# Mutating a nanobody against SepF

The target was the cell division protein SepF from the TACK group.

Target sequence: MRSESQKALYYVTSYSIKTEEDVRKVKEDVRNNFIVILRITPLLERGREITIKVINQIYEYVVSMGGDMARLGEDRIVLTPPGVRIWRDMGT

Starting nanobody, numbered sequentially rather than by an antibody scheme: QVQLVESGGGLVQTGGSLRLSCAASGRTSSIYTFGWFRQAPGKEREFVSSISLHIGLIFYANSVKGRFTISRDNAKNTVYLQMNSLKAEDTAVYYCAAETRSFIASDDDEDYDYWGQGTQVTVSS

Predicted complex (target, then binder):
Amino acid sequence: MRSESQKALYYVTSYSIKTEEDVRKVKEDVRNNFIVILRITPLLERGREITIKVINQIYEYVVSMGGDMARLGEDRIVLTPPGVRIWRDMGT
Amino acid sequence: QVQLVESGGGLVQTGGSLRLSCAASGRTSSIYTFGWFRQAPGKEREFVSSISLHIGLIFYANSVKGRFTISRDNAKNTVYLQMNSLKAEDTAVYYCAAETRSFIASDDDEDYDYWGQGTQVTVSS
């Protein structure tokens, strides 16, 4: 008898963000336990002001849920749902 | 209370480089973002660069992108601005600023709570 397939606790996804309207999908994915690697280059190409606005909106949501957020390389950010923390090396 | 002290300003020829430092002391755990701003005589203070301490995001004004690099040393509570390929238009007093009201990214000087005394950068031809 086949047992139920094991459901992952978290999924990892990656995509780009270009517009303020994309924030809805980002919030939905974090809410659904996705770790999101978000490429922000298309947003940066639209200008600094819109990038700051969108990033602050995403950050406020992620923190309100108890998730975490950090830069990954030059043009990406990683977002985590509750229960996943981003390890930050303090350096020496 | 947060105190910020800039250093590293000076006189340099066009095309040259300078590295500014900003040392933070006091209640530094309350800082969300460091910013660099500059003000030339008779002009309004303008955004140069910012770095968020928690998420690590970095922003630059278009006029300095590709020439200036912001960085930090968390162990020393110090932020740096490496300025390369300097132009006469970069002549200004450079200010370090700290934001403690939970804005993780801002290019608006009104969002910054604490300011250093400034350091003069003069670029001559």

All structures and binding changes described here are computational predictions, not experimental observations.

Round 1. The first variant was Y32H+H54R. The binder's Tyr32, in CDR1, grazed target Tyr59, while His54, in CDR2, made a backbone hydrogen bond to target Arg88. The pair was strongly favored by the calculation and became the incumbent, the design on which further mutations were made. Arg54 kept the hydrogen bond, packed against Arg88 despite their like charges, and formed a salt bridge with target Asp68. His32 made no steady contact. The salt bridge seemed the likeliest source of the gain, although neither mutation was tested alone.

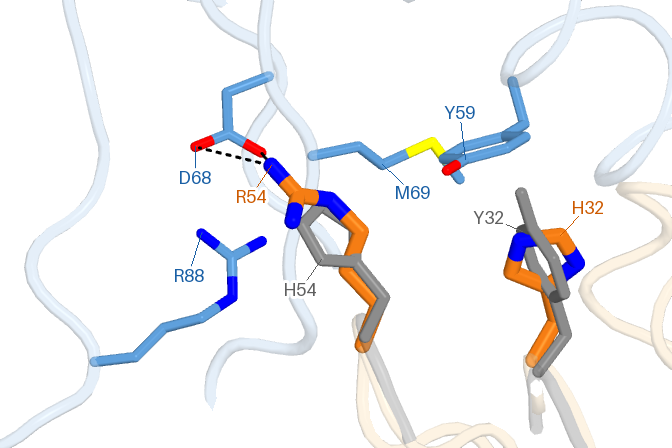
Y32H+H54R near target Tyr59, Asp68 and Arg88, with old side chains gray, new ones orange and target residues blue. Each close-up shows one of several predicted models, with close polar atoms joined by dashes; the text counts only contacts that most of the models share.

Round 2. I55V+I104V shortened two hydrophobic side chains. The binder's Ile55, in CDR2, lay against target Tyr59, Met69 and Ala70, with a backbone-to-backbone hydrogen bond to Arg71. Ile104, in CDR3, touched the target's helical Ile55 and Tyr59 and made a backbone hydrogen bond to Asn56. The result was a better predicted binder, and both mutations were carried forward. The valines preserved all those interactions, though binder Leu57 lost touch with target Ile55. Smaller branched side chains may have fitted more comfortably, but the contacts did not explain the gain.

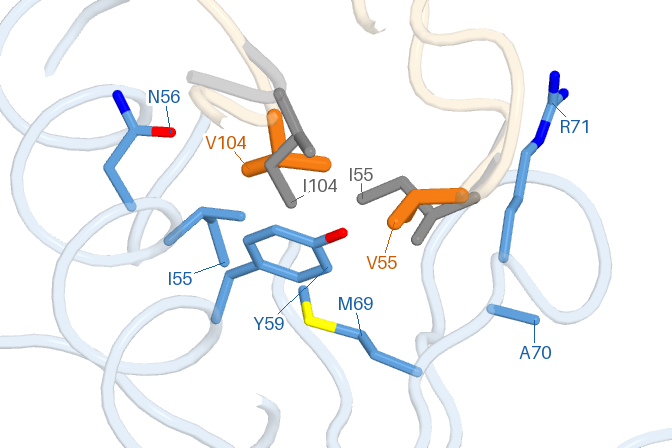
I55V+I104V among target Ile55, Asn56, Tyr59, Met69, Ala70 and Arg71.

Round 3. F103H+A105S+D107P altered CDR3. Phe103 brushed target Asn56, and Ala105 packed against target Ile52 with a backbone hydrogen bond to Asn56. Asp107 touched target Arg48 and Ile52, forming a salt bridge with Arg48 while lying near the like-charged Glu49. The calculation strongly disfavored this variant. His103 reached target Tyr59 and Pro107 retained the packing, but the salt bridge and the hydrogen bond from position 105 disappeared. Those polar losses plausibly outweighed the packing gained here and by binder Leu57 and Phe59.

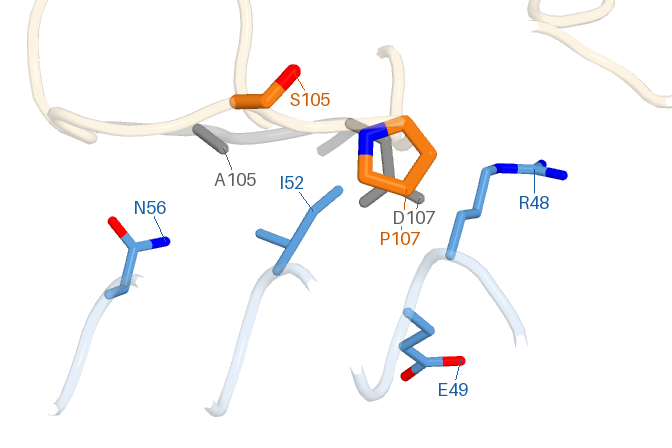
A105S+D107P beside target Arg48, Glu49, Ile52 and Asn56.

Round 4. S102P+F103L replaced two CDR3 residues that only skimmed the target, at Tyr59 and Asn56 respectively. Predicted binding was essentially unchanged, and the incumbent stayed. Pro102 remained marginal, while Leu103 settled against Asn56. This edge of the interface appeared to tolerate both changes without profiting from them.

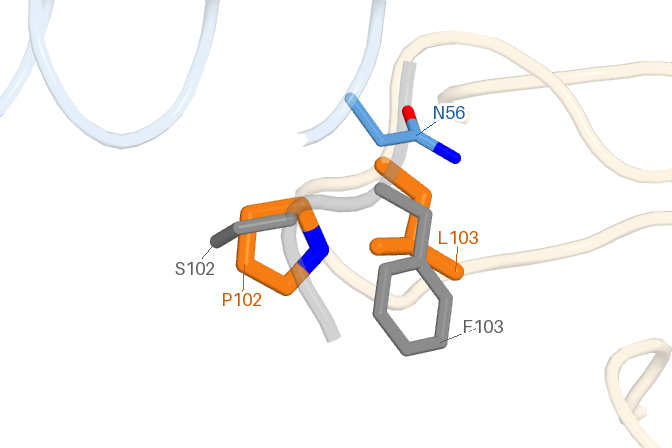
S102P+F103L with target Asn56.

Round 5. Next came G56D+F103P+D107M. Gly56, in CDR2, made a backbone hydrogen bond to target Arg71, Phe103 grazed target Asn56, and Asp107 held the salt bridge to target Arg48. This was a far poorer predicted binder. It could not be placed reliably on the target, so there were no new contacts to interpret. Methionine cannot form the salt bridge, and replacing glycine or introducing proline restricts the backbone, so any of the three could have contributed.

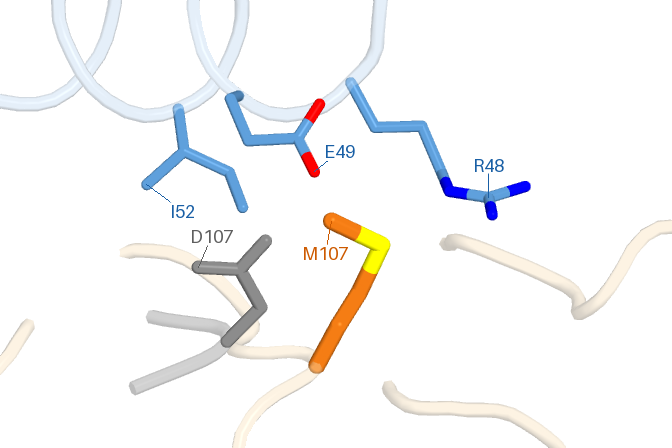
D107M near target Arg48, Glu49 and Ile52.

Round 6. In R101T+S102P, the outgoing Arg101 had no steady target contact and Ser102 lightly touched target Tyr59. The calculation neither favored nor disfavored the pair, and it was not kept. Thr101 also stayed off the target and Pro102 still skimmed Tyr59, suggesting that this stretch of CDR3 contributed little directly.

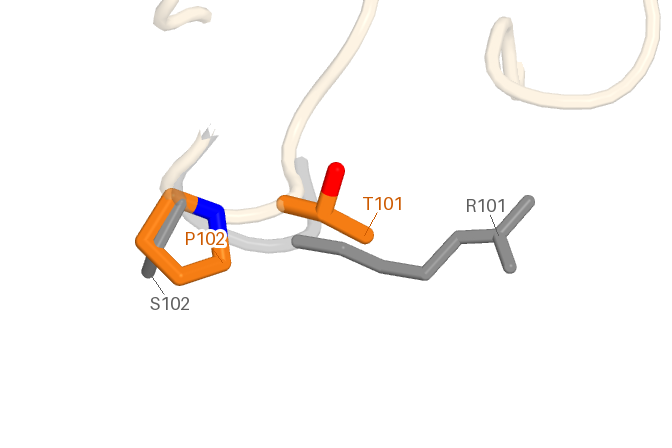
R101T+S102P, with no target residue near enough to be drawn.

Round 7. G56D+D111K changed the glycine hydrogen-bonded to target Arg71 and a CDR3 aspartate with no steady target contact. The combination was heavily disfavored by the calculation. Asp56 kept the backbone bond and added packing and a salt bridge with Arg71, but binder Ala105 lost its contacts with both target Ile52 and Asn56. An attractive local ion pair was thus no guarantee for the whole interface; either mutation might have shifted how CDR3 sat.

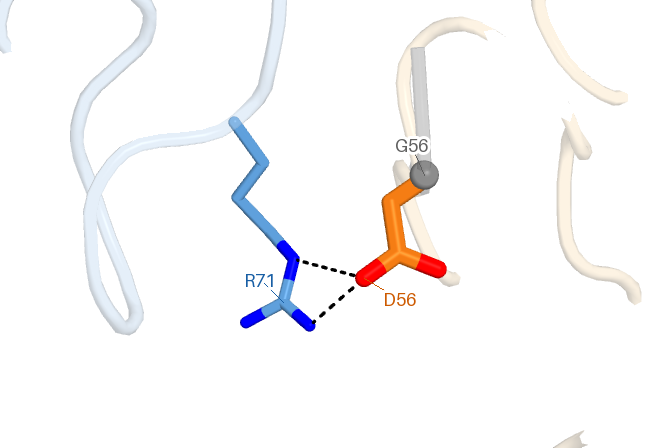
G56D beside target Arg71.

Round 8. F103L+S106R replaced CDR3 residues in glancing contact with target Asn56 and Ile52, respectively. A much poorer predicted binder resulted. Leu103 now lay against target Glu60, and Arg106 found no steady partner. Since Leu103 had been tolerated in round 4, suspicion fell on the bulky, charged arginine, although the contacts showed no clear cause.

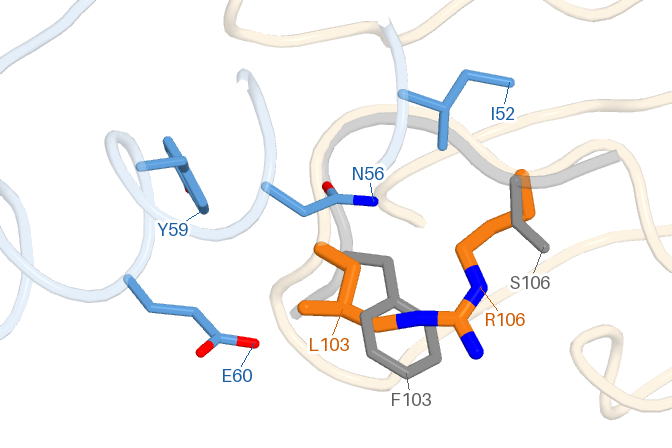
F103L+S106R with target Ile52, Asn56, Tyr59 and Glu60.

Round 9. V55D+L57N put polar side chains into CDR2, where Val55 rested on target Tyr59, Met69 and Ala70, and Leu57 on target Ile77. The calculation strongly disfavored the pair and gave no trustworthy binding geometry. That patch of the target is largely nonpolar, so burying a carboxylate and an amide there probably cost hydration with little in return.

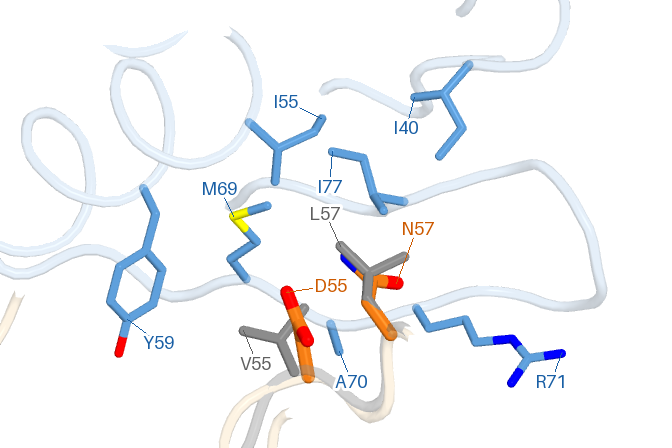
V55D+L57N laid onto the incumbent's pose, near target Tyr59, Met69, Ala70 and Ile77.

Round 10. R54L+A105N involved both CDR2 and CDR3. Arg54 engaged target Asp68 and Arg88, while Ala105 sat against target Ile52 and hydrogen-bonded to Asn56. The variant was a far poorer predicted binder, with no dependable placement. Leucine could not replace the salt bridge to Asp68, and asparagine may have crowded the helix, but the two effects could not be separated.

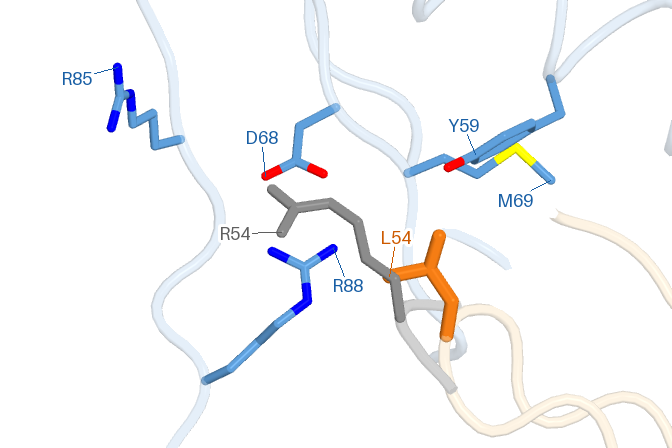
R54L near target Tyr59, Asp68, Met69 and Arg88.

Round 11. A105Q+S106F enlarged two neighbors facing the target helix: Ala105, which contacted Ile52 and Asn56, and Ser106, which just reached Ile52. The pair was sharply disfavored by the calculation, and the complex was too uncertain to read. One reasonable inference was that this part of CDR3 had little room for large side chains.

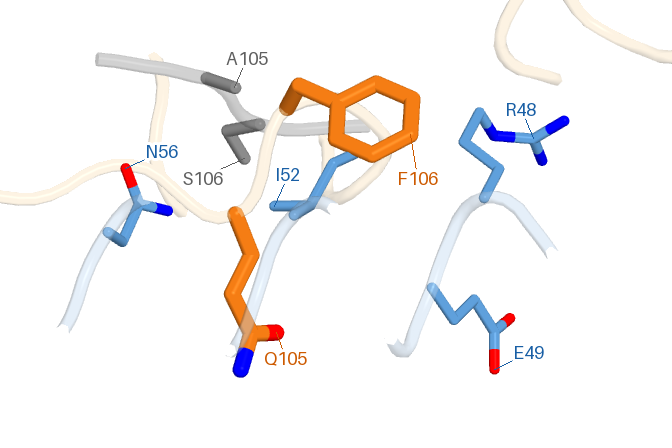
A105Q+S106F superimposed on the incumbent's pose, beside target Arg48, Glu49, Ile52 and Asn56.

Round 12. S102P+F103L+A105S combined the two peripheral mutations of round 4, near target Tyr59 and Asn56, with a change to the alanine contacting target Ile52 and Asn56. Predicted binding stayed about level, leaving the incumbent in place. Leu103 again packed against Asn56, and Ser105 kept the backbone hydrogen bond but lost the Ile52 contact. Comparison with round 4 suggested that a small serine was acceptable at 105, and hence unlikely to explain round 3 by itself.

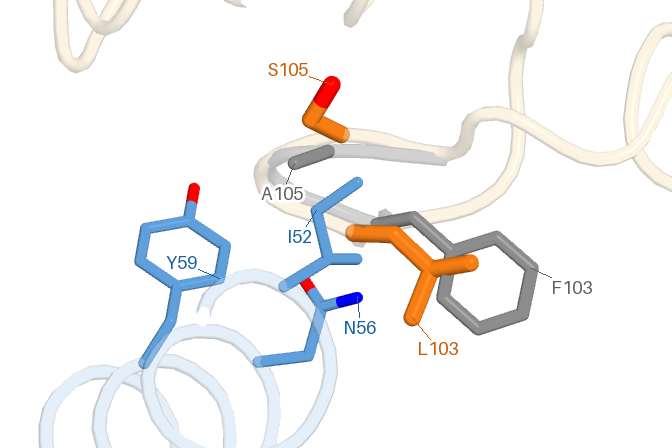
F103L+A105S with target Ile52, Asn56 and Tyr59.

Round 13. G56F+S106K exchanged the glycine bonded to target Arg71 and the serine brushing target Ile52. This gave a much poorer predicted binder with no well-defined position on the target. Both sites had traded a small residue for a large one, so crowding or altered loop shape was plausible at either.

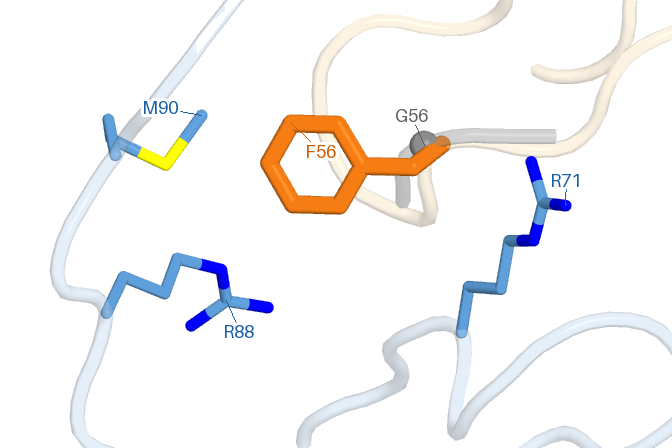
G56F near target Arg71, Arg88 and Met90.

Round 14. G56D+L57R+S106F changed the same two positions, beside target Arg71 and Ile52, along with the leucine resting on target Ile77. The calculation disfavored it by a wide margin and settled on no reliable complex. Arg57 would have brought charge to a nonpolar contact near target Arg71, though both accompanying mutations had also appeared in strongly disfavored variants.

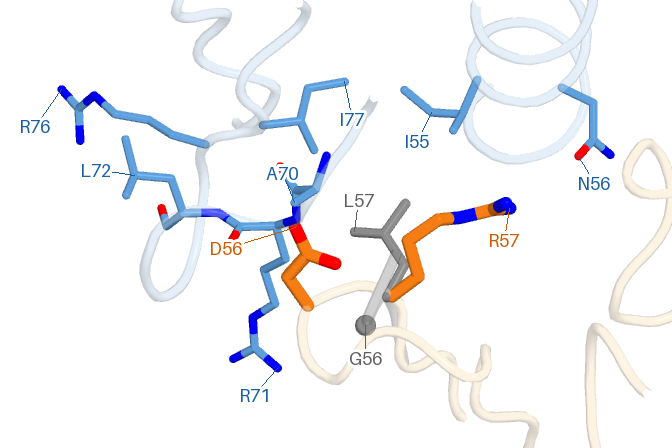
G56D+L57R laid onto the incumbent's pose, near target Ile55, Arg71 and Ile77.

Round 15. R54Q+F59Y altered the arginine paired with target Asp68 and the CDR2 phenylalanine packed against target Arg48, Thr51 and Ile52. The outcome was a far poorer predicted binder whose docking remained uncertain. As in round 10, position 54 had lost its positive charge, which fitted a role for the salt bridge. The added hydroxyl at binder position 59 could also have been hard to accommodate.

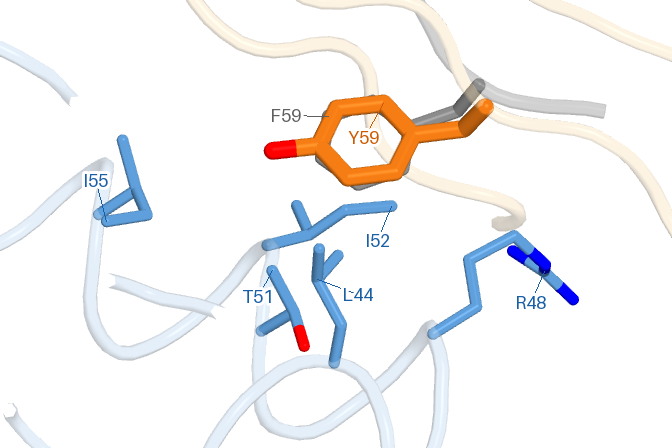
F59Y among target Leu44, Arg48, Thr51, Ile52 and Ile55.

Round 16. I58T+T100V+F103L changed Ile58 in CDR2 and Thr100 in CDR3, neither in steady contact with the target, together with Phe103, which grazed target Asn56. The calculation favored this variant, and it became the incumbent. Leu103 packed against Asn56 and binder Leu57 regained target Ile55, while Thr58 and Val100 made no steady target contact. Because Leu103 had brought no gain in earlier combinations, the other mutations may have helped indirectly through loop shape, but none was isolated.

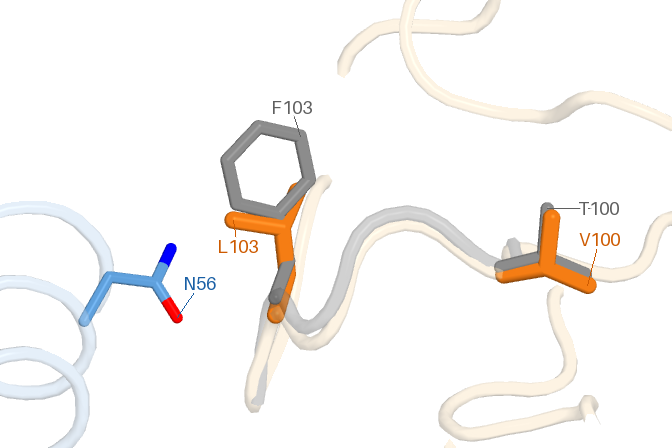
T100V+F103L with target Asn56.

The best design overall was that of round 16, carrying Y32H+H54R+I55V+I58T+T100V+F103L+I104V. It was a far better predicted binder than the starting nanobody, with a confidently modelled interface.

Final sequence: QVQLVESGGGLVQTGGSLRLSCAASGRTSSIHTFGWFRQAPGKEREFVSSISLRVGLTFYANSVKGRFTISRDNAKNTVYLQMNSLKAEDTAVYYCAAEVRSLVASDDDEDYDYWGQGTQVTVSS

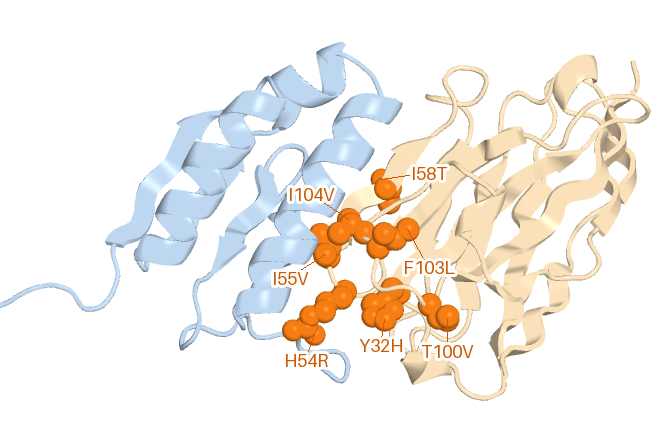
The whole final complex, with the target pale blue, the binder pale orange and side chains that differ from the start as orange spheres.

Against this target, the predictions favored a hydrophobic center flanked by two salt bridges. The binder's Val55, Leu57, Phe59 and Val104 covered the target's helical Ile52, Ile55 and Tyr59 and its strand residues Met69, Ala70 and Ile77, with valines at binder positions 55 and 104 jointly preferred to isoleucines. On either side, binder Arg54 paired with target Asp68 and binder Asp107 with target Arg48, which framework Phe47 and Tyr60 also contacted. Backbone hydrogen bonds tied binder positions 55 and 56 to target Arg71, and 104 and 105 to target Asn56.

The predictions also favored keeping the binder small at Gly56, Ala105 (where serine was tolerated) and Ser106, while positions 101 to 103 allowed some variation. The changes to avoid were removing the charge at 54 or 107, making 55 and 57 polar, and adding bulk at 56, 105 or 106, although each of these cautions rested on variants carrying several mutations at once.